# A nanobody against a Pseudomonas fimbrial-type adhesion domain

The starting design was a 124-residue nanobody (VHH) that lay across a surface made mostly of loops on a fimbrial-type adhesion domain-containing protein from Pseudomonas. All structures and effects on binding described here were computed, not measured.

Target sequence: MKRQIIAVSLLMVASSVQFANAAASDGTINFTGAITAETCTINVNNNGSSPSVILPTVSTAGMNAVGLTKGSTALNFALTACTGTASNASVFFQGGSGITVNGTVANTAPSGVAATGIALQINDSGNFPVTIGSSNQLTSSLTPIANGNASMAYTVQYVTTNPAPTAGKFAGAVMYSINYQ

Starting design: EVQVVESGGGLVQPGGSLRLSCAASGFSSGSLIVMMAWYRQAPGNQHERVAIIMFYGSAYYRDSVKGRFTISRDNAKNTGYLQMNSLKSEDTAVYYCATDGRIASSPEGPPVYWGQGTQVTVSS

Numbering is sequential along each chain and follows no antibody scheme. In CDR2, binder Y56 and Y60 hydrogen-bonded to target Q121, while binder I52, M54 and Y60 covered target F128 and P129. Framework R49 formed a salt bridge with target D124, and binder V34 and F55 rested against target N102. CDR3 reached target V101, T131 and S134, as well as N136 in a short target helix.

Each variant was built on the working design, the best up to that point, and compared with it.

## CDR2 beside target F128

Owing to Y60F, the complex was predicted to weaken. Binder Y60 had laid its ring against target F128 and P129 and hydrogen-bonded to target Q121. Phenylalanine keeps the ring but lacks the hydroxyl, which suggests that the polar tip mattered, although the variant could not be placed reliably on the target. Tyrosine was retained.

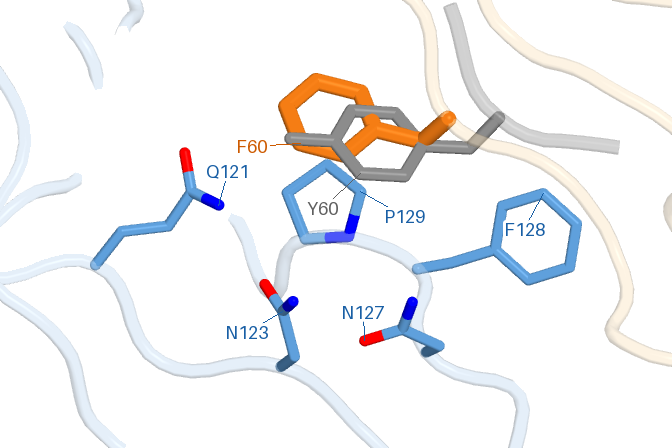
Binder Y60F beside target Q121, F128 and P129, with the old side chain in gray, the new one in orange and target residues in blue. These views use one predicted model apiece and draw its polar contacts as dashes; the text goes by what most predictions agree on, which may be fewer bonds.

With Y61I, predicted binding deteriorated relative to the working design. Binder Y61 had only grazed target F128, and no dependable pose emerged with isoleucine, so the contacts did not explain the loss. The edit was dropped.

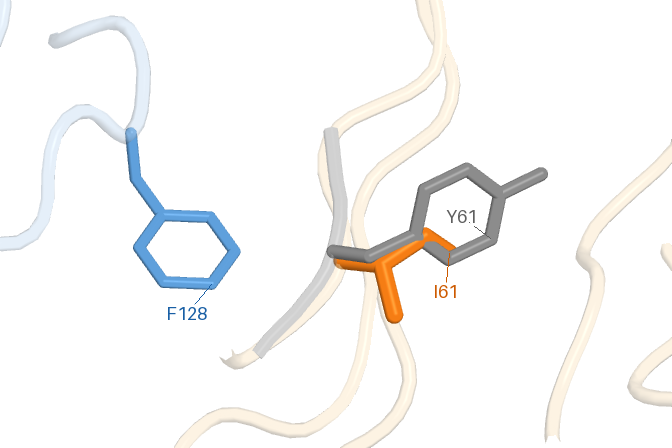
Binder Y61I beside target F128.

## CDR3 along the short helix and nearby loops

For the V112A variant, the modelled interface bound far better. Binder V112 had rested on target N136; alanine kept that contact and added a hydrogen bond from its backbone to target S135. The smaller side chain may have let the main chain settle closer to the helix.

Elsewhere, binder D100 gained a hydrogen bond to target N136 as binder Y39 lost its own. Binder R49 also bonded to target S141, and binder I103 met target G133. V112A was carried forward.

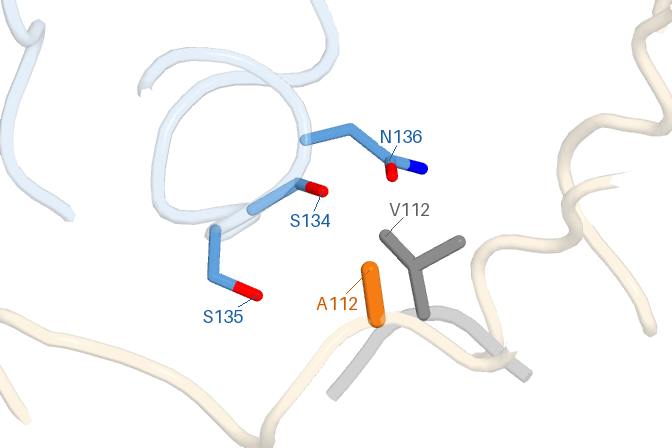
Binder V112A beside target S134, S135 and N136.

What I103L did was reduce predicted binding. Binder I103 had nestled among target V101, T131, G133 and S134, with a main-chain hydrogen bond to the backbone of that valine. Leucine kept only the contact with target S134, and a backbone bond between binder P107 and target G95 also disappeared. Since the two side chains are isomers, shape was the likely cause, and isoleucine stayed.

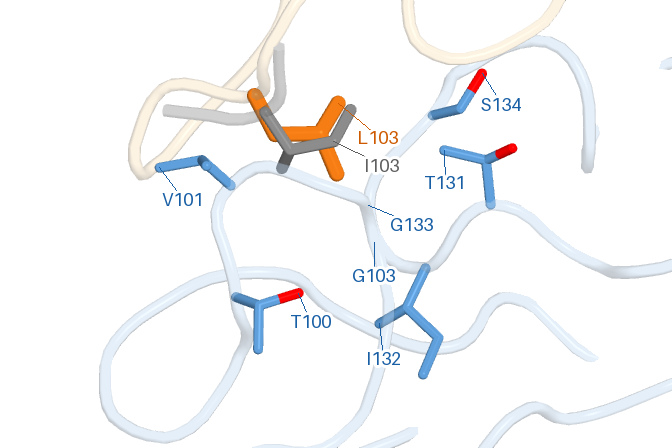
Binder I103L among target V101, T131, G133 and S134.

The computed effect of S105L on binding was unfavorable. Binder S105 had brushed target G95, G96 and S97, whereas leucine found no lasting partner. Binder I103 lost its packing against target G133 and S134, and new contacts between framework H47 and target T139 did not compensate. A bulky nonpolar group may have shifted the loop, and the edit was not kept.

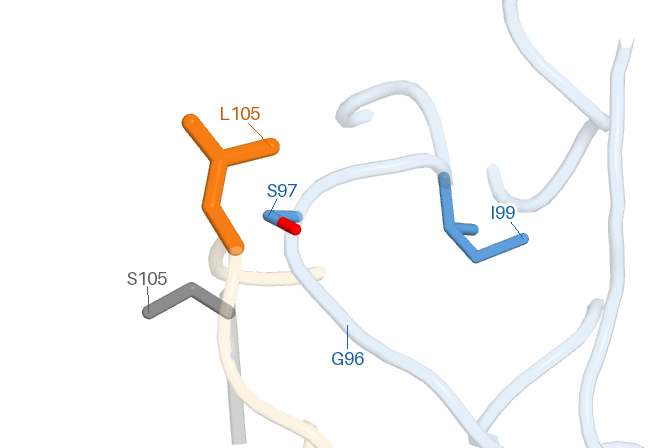
Binder S105L near target G96, S97 and I99.

The variant combining D100E, I103P, S105D and G109N was flagged by the prediction as probably looser than the working design. Binder E100 preserved the aspartate's hydrogen bonds to target T131, S134 and N136. Binder P103 lay against target N102, G103 and T131 but lacked the backbone bond to target V101, perhaps because proline constrains the main chain.

Binder N109 reached target S135, while binder D105 made no stable contact. The bonds from binder R49 to target S141, binder P107 to target G95 and binder A112 to target S135 were lost. No single edit could be blamed, and none was carried forward.

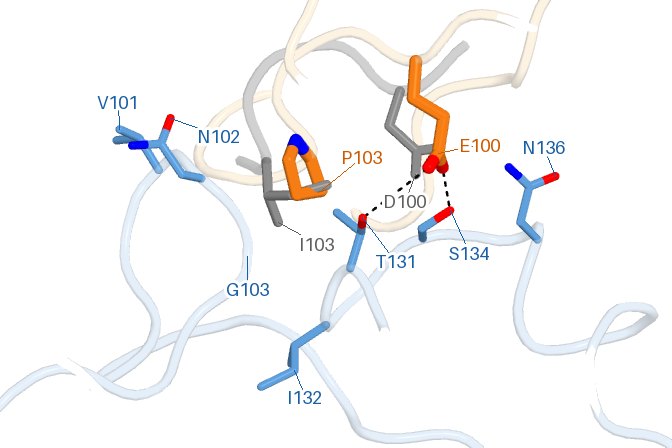
Binder I103P and D100E with target V101, N102, T131, S134 and N136.

## The Q121 patch and the surrounding binder loops

Owing to M35F, Y56E, T99V and I103T together, the complex was predicted to weaken greatly. Binder M35 and T99 had been marginal contacts near target N136. Binder Y56, however, had covered target V66 and G67 and bonded to target Q121, and binder I103 had spanned two target loops. Making those two positions smaller and more polar could have cost packing, but the variant had no trustworthy pose and the edits could not be separated. All were discarded.

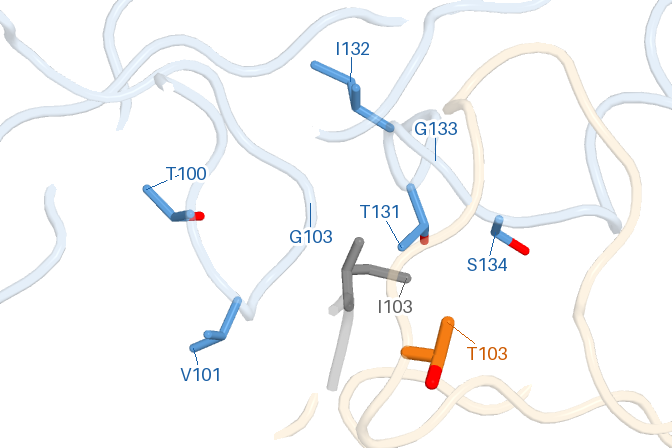
Binder I103T near target V101, T131, G133 and S134, with the variant laid onto the earlier design's pose.

With Y56F alone, predicted binding deteriorated sharply relative to the working design. Phenylalanine could in principle still cover target V66 and G67, but it had no hydroxyl to offer target Q121. That bond may have helped to hold this particular design in place, though the variant's placement was too uncertain to confirm it. Tyrosine remained.

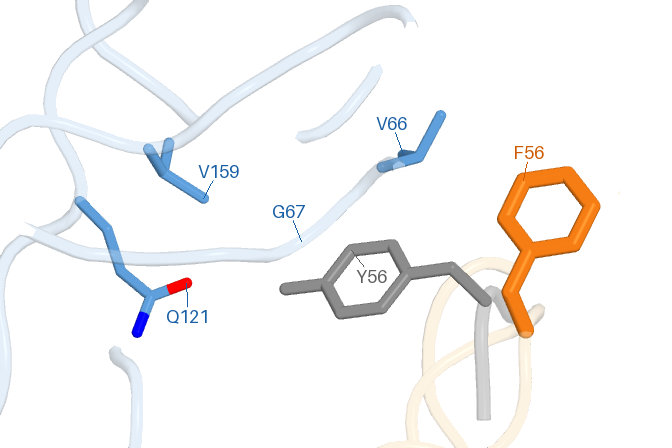
Binder Y56F near target V66, G67 and Q121, with the variant laid onto the earlier design's pose.

For the variant carrying V34M, Y60R, D100S and R102G, the modelled interface bound far worse. The nanobody sat in a different pose, with binder M34 on target G67, where valine had met target N102. Binder R60 formed a salt bridge with target D124 and still touched target F128, but lacked the tyrosine's bond to target Q121.

Binder S100 and G102 made no persistent contacts, giving up the aspartate's hydrogen bonds and the arginine's packing on target V101. A new salt bridge apparently could not repay these combined losses, and the variant was set aside.

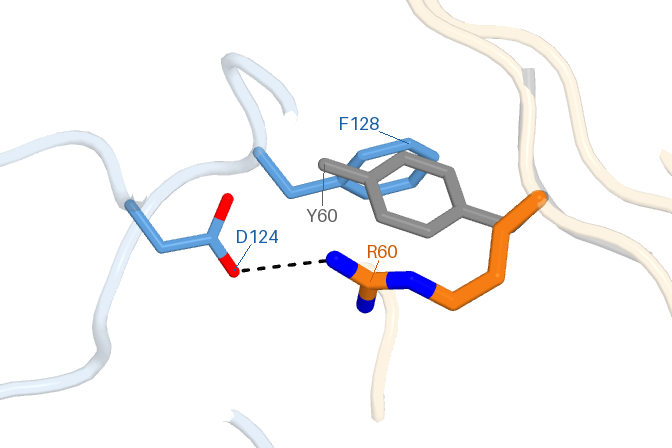
Binder Y60R beside target D124 and F128, with the old binder laid onto the new pose.

What Y60E did was reduce predicted binding severely, leaving no credible pose. Glutamate removed the ring that had covered target F128 and P129, and may have brought a negative charge too near target D124. Taken with the phenylalanine result, this suggested that the site suited a ring and a hydroxyl together. The working design kept Y60.

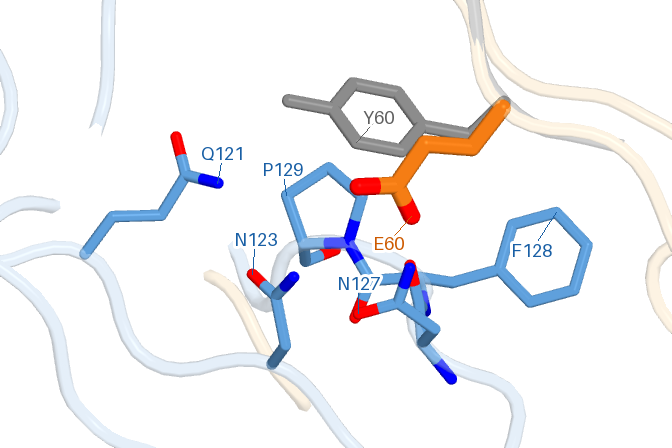
Binder Y60E near target Q121, F128 and P129, with the variant laid onto the earlier design's pose.

## CDR1 and the target's N102 loop

The computed effect of L32Y, I33A, S58K and P111Y together was strongly favorable. Binder L32 had only skimmed target N102, whereas tyrosine hydrogen-bonded to it, a natural pairing for a hydroxyl and an amide. Binder position 33 had no regular contact before or after, binder K58 lightly touched target G67 and T69, and binder Y111 lost the proline's faint contact with target S135.

CDR3 also rearranged its hold. The backbone of binder T99 bonded to target N136 and binder P110 met target T131, while binder I103 let go of target V101 and T131. The gain belonged to the group, and all four edits entered the working design.

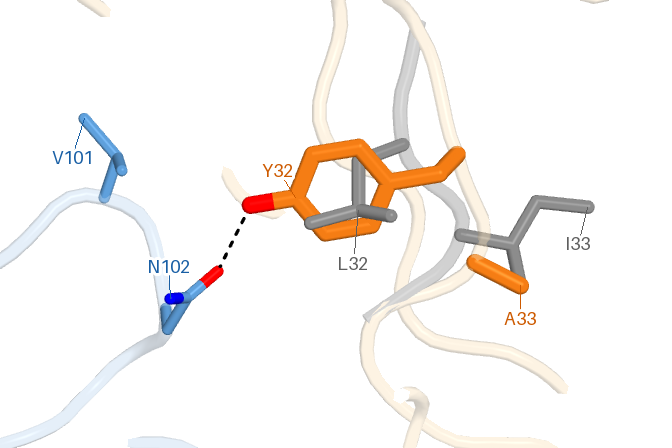
Binder L32Y and I33A near target V101 and N102.

Y32F was flagged by the prediction as probably far looser than the working design. Without the hydroxyl, binder residue 32 lost its bond to target N102 and had no settled contact at all. Binder T99 also lost its backbone bond to target N136, and binder D100 its packing there. This single edit pointed to the hydroxyl as important to the preceding gain, so Y32 stayed.

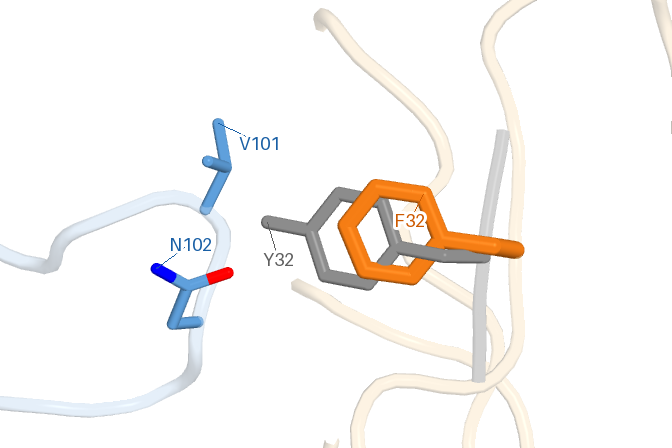
Binder Y32F near target V101 and N102.

Owing to V34I, the complex was predicted to strengthen. Both side chains leaned on target N102, but with isoleucine present, binder P110 also packed against target G133 and S134. The extra carbon may have filled space and helped to seat the neighboring CDR3. V34I was carried forward.

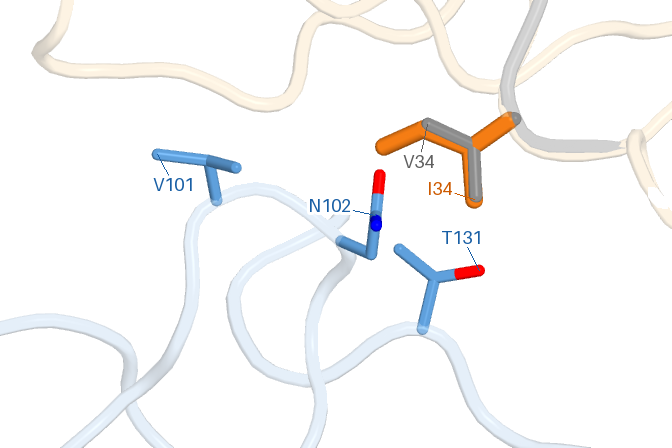
Binder V34I beside target V101, N102 and T131.

## The helix face and the V66 loop of the target

With A112Q, predicted binding deteriorated greatly relative to the working design. By this stage binder A112 lay only lightly against target S134, S135 and N136. Glutamine packed against and hydrogen-bonded to the latter two, yet the backbone bond from binder T99 to target N136 disappeared. Since alanine had also outperformed valine, a larger side chain probably hindered the loop's approach to the helix, whatever bonds it made itself. Alanine was retained.

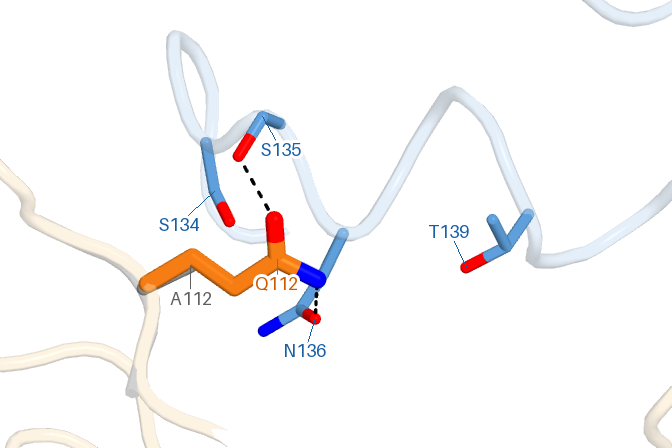
Binder A112Q beside target S134, S135, N136 and T139.

For Y56F, now made on the updated working design, the modelled interface bound about the same. The ring still covered target V66 and G67, the bond to target Q121 was gone, and binder I52 gained contact with target P129. The same edit had been very costly earlier, so the intervening edits may have made the pose less reliant on that bond. With no advantage to the change, Y56 remained.

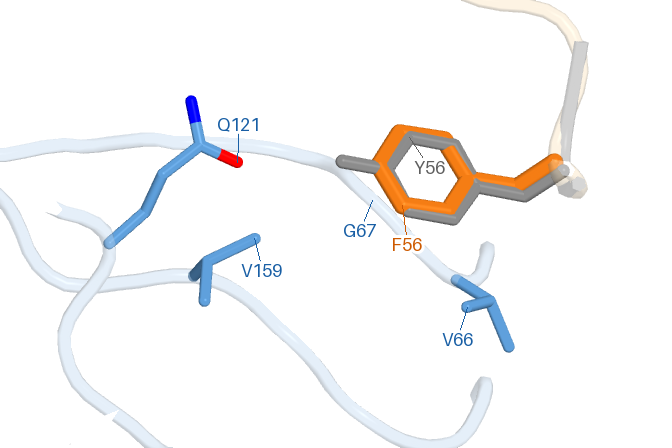
Binder Y56F beside target V66, G67, Q121 and V159.

## The interface as a whole

The best design overall carried L32Y, I33A, V34I, S58K, P111Y and V112A. It was predicted to bind far better than the start, and its interface was modelled with confidence.

Final design: EVQVVESGGGLVQPGGSLRLSCAASGFSSGSYAIMMAWYRQAPGNQHERVAIIMFYGKAYYRDSVKGRFTISRDNAKNTGYLQMNSLKSEDTAVYYCATDGRIASSPEGPYAYWGQGTQVTVSS

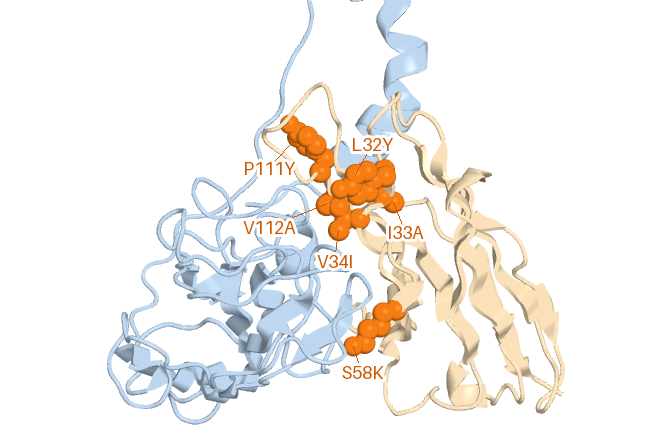
The whole final complex, with the target in pale blue, the binder in pale orange and side chains that differ from the start as orange spheres.

The predictions favored tyrosine at binder position 32, bonding to target N102, and at position 60, bonding to target Q121 while covering target F128 and P129. They preferred isoleucine to valine at binder position 34 and a small alanine at 112, beside the helix. Binder position 56 accepted either tyrosine or phenylalanine in the later design, but only tyrosine served in both settings. Binder R49, paired with target D124, and binder D100, bonded to target T131, S134 and N136, also carried the interface, although neither was edited alone.

The predictions argued against removing the hydroxyl at binder position 32 or 60, placing a charge at 60, adding bulk at 112, and introducing isoleucine at 61 or leucine at 103 or 105. They tended to favor side chains that let CDR3 lie close along target T131 to N136, and a new hydrogen bond or salt bridge was no assurance of a gain when other contacts were lost.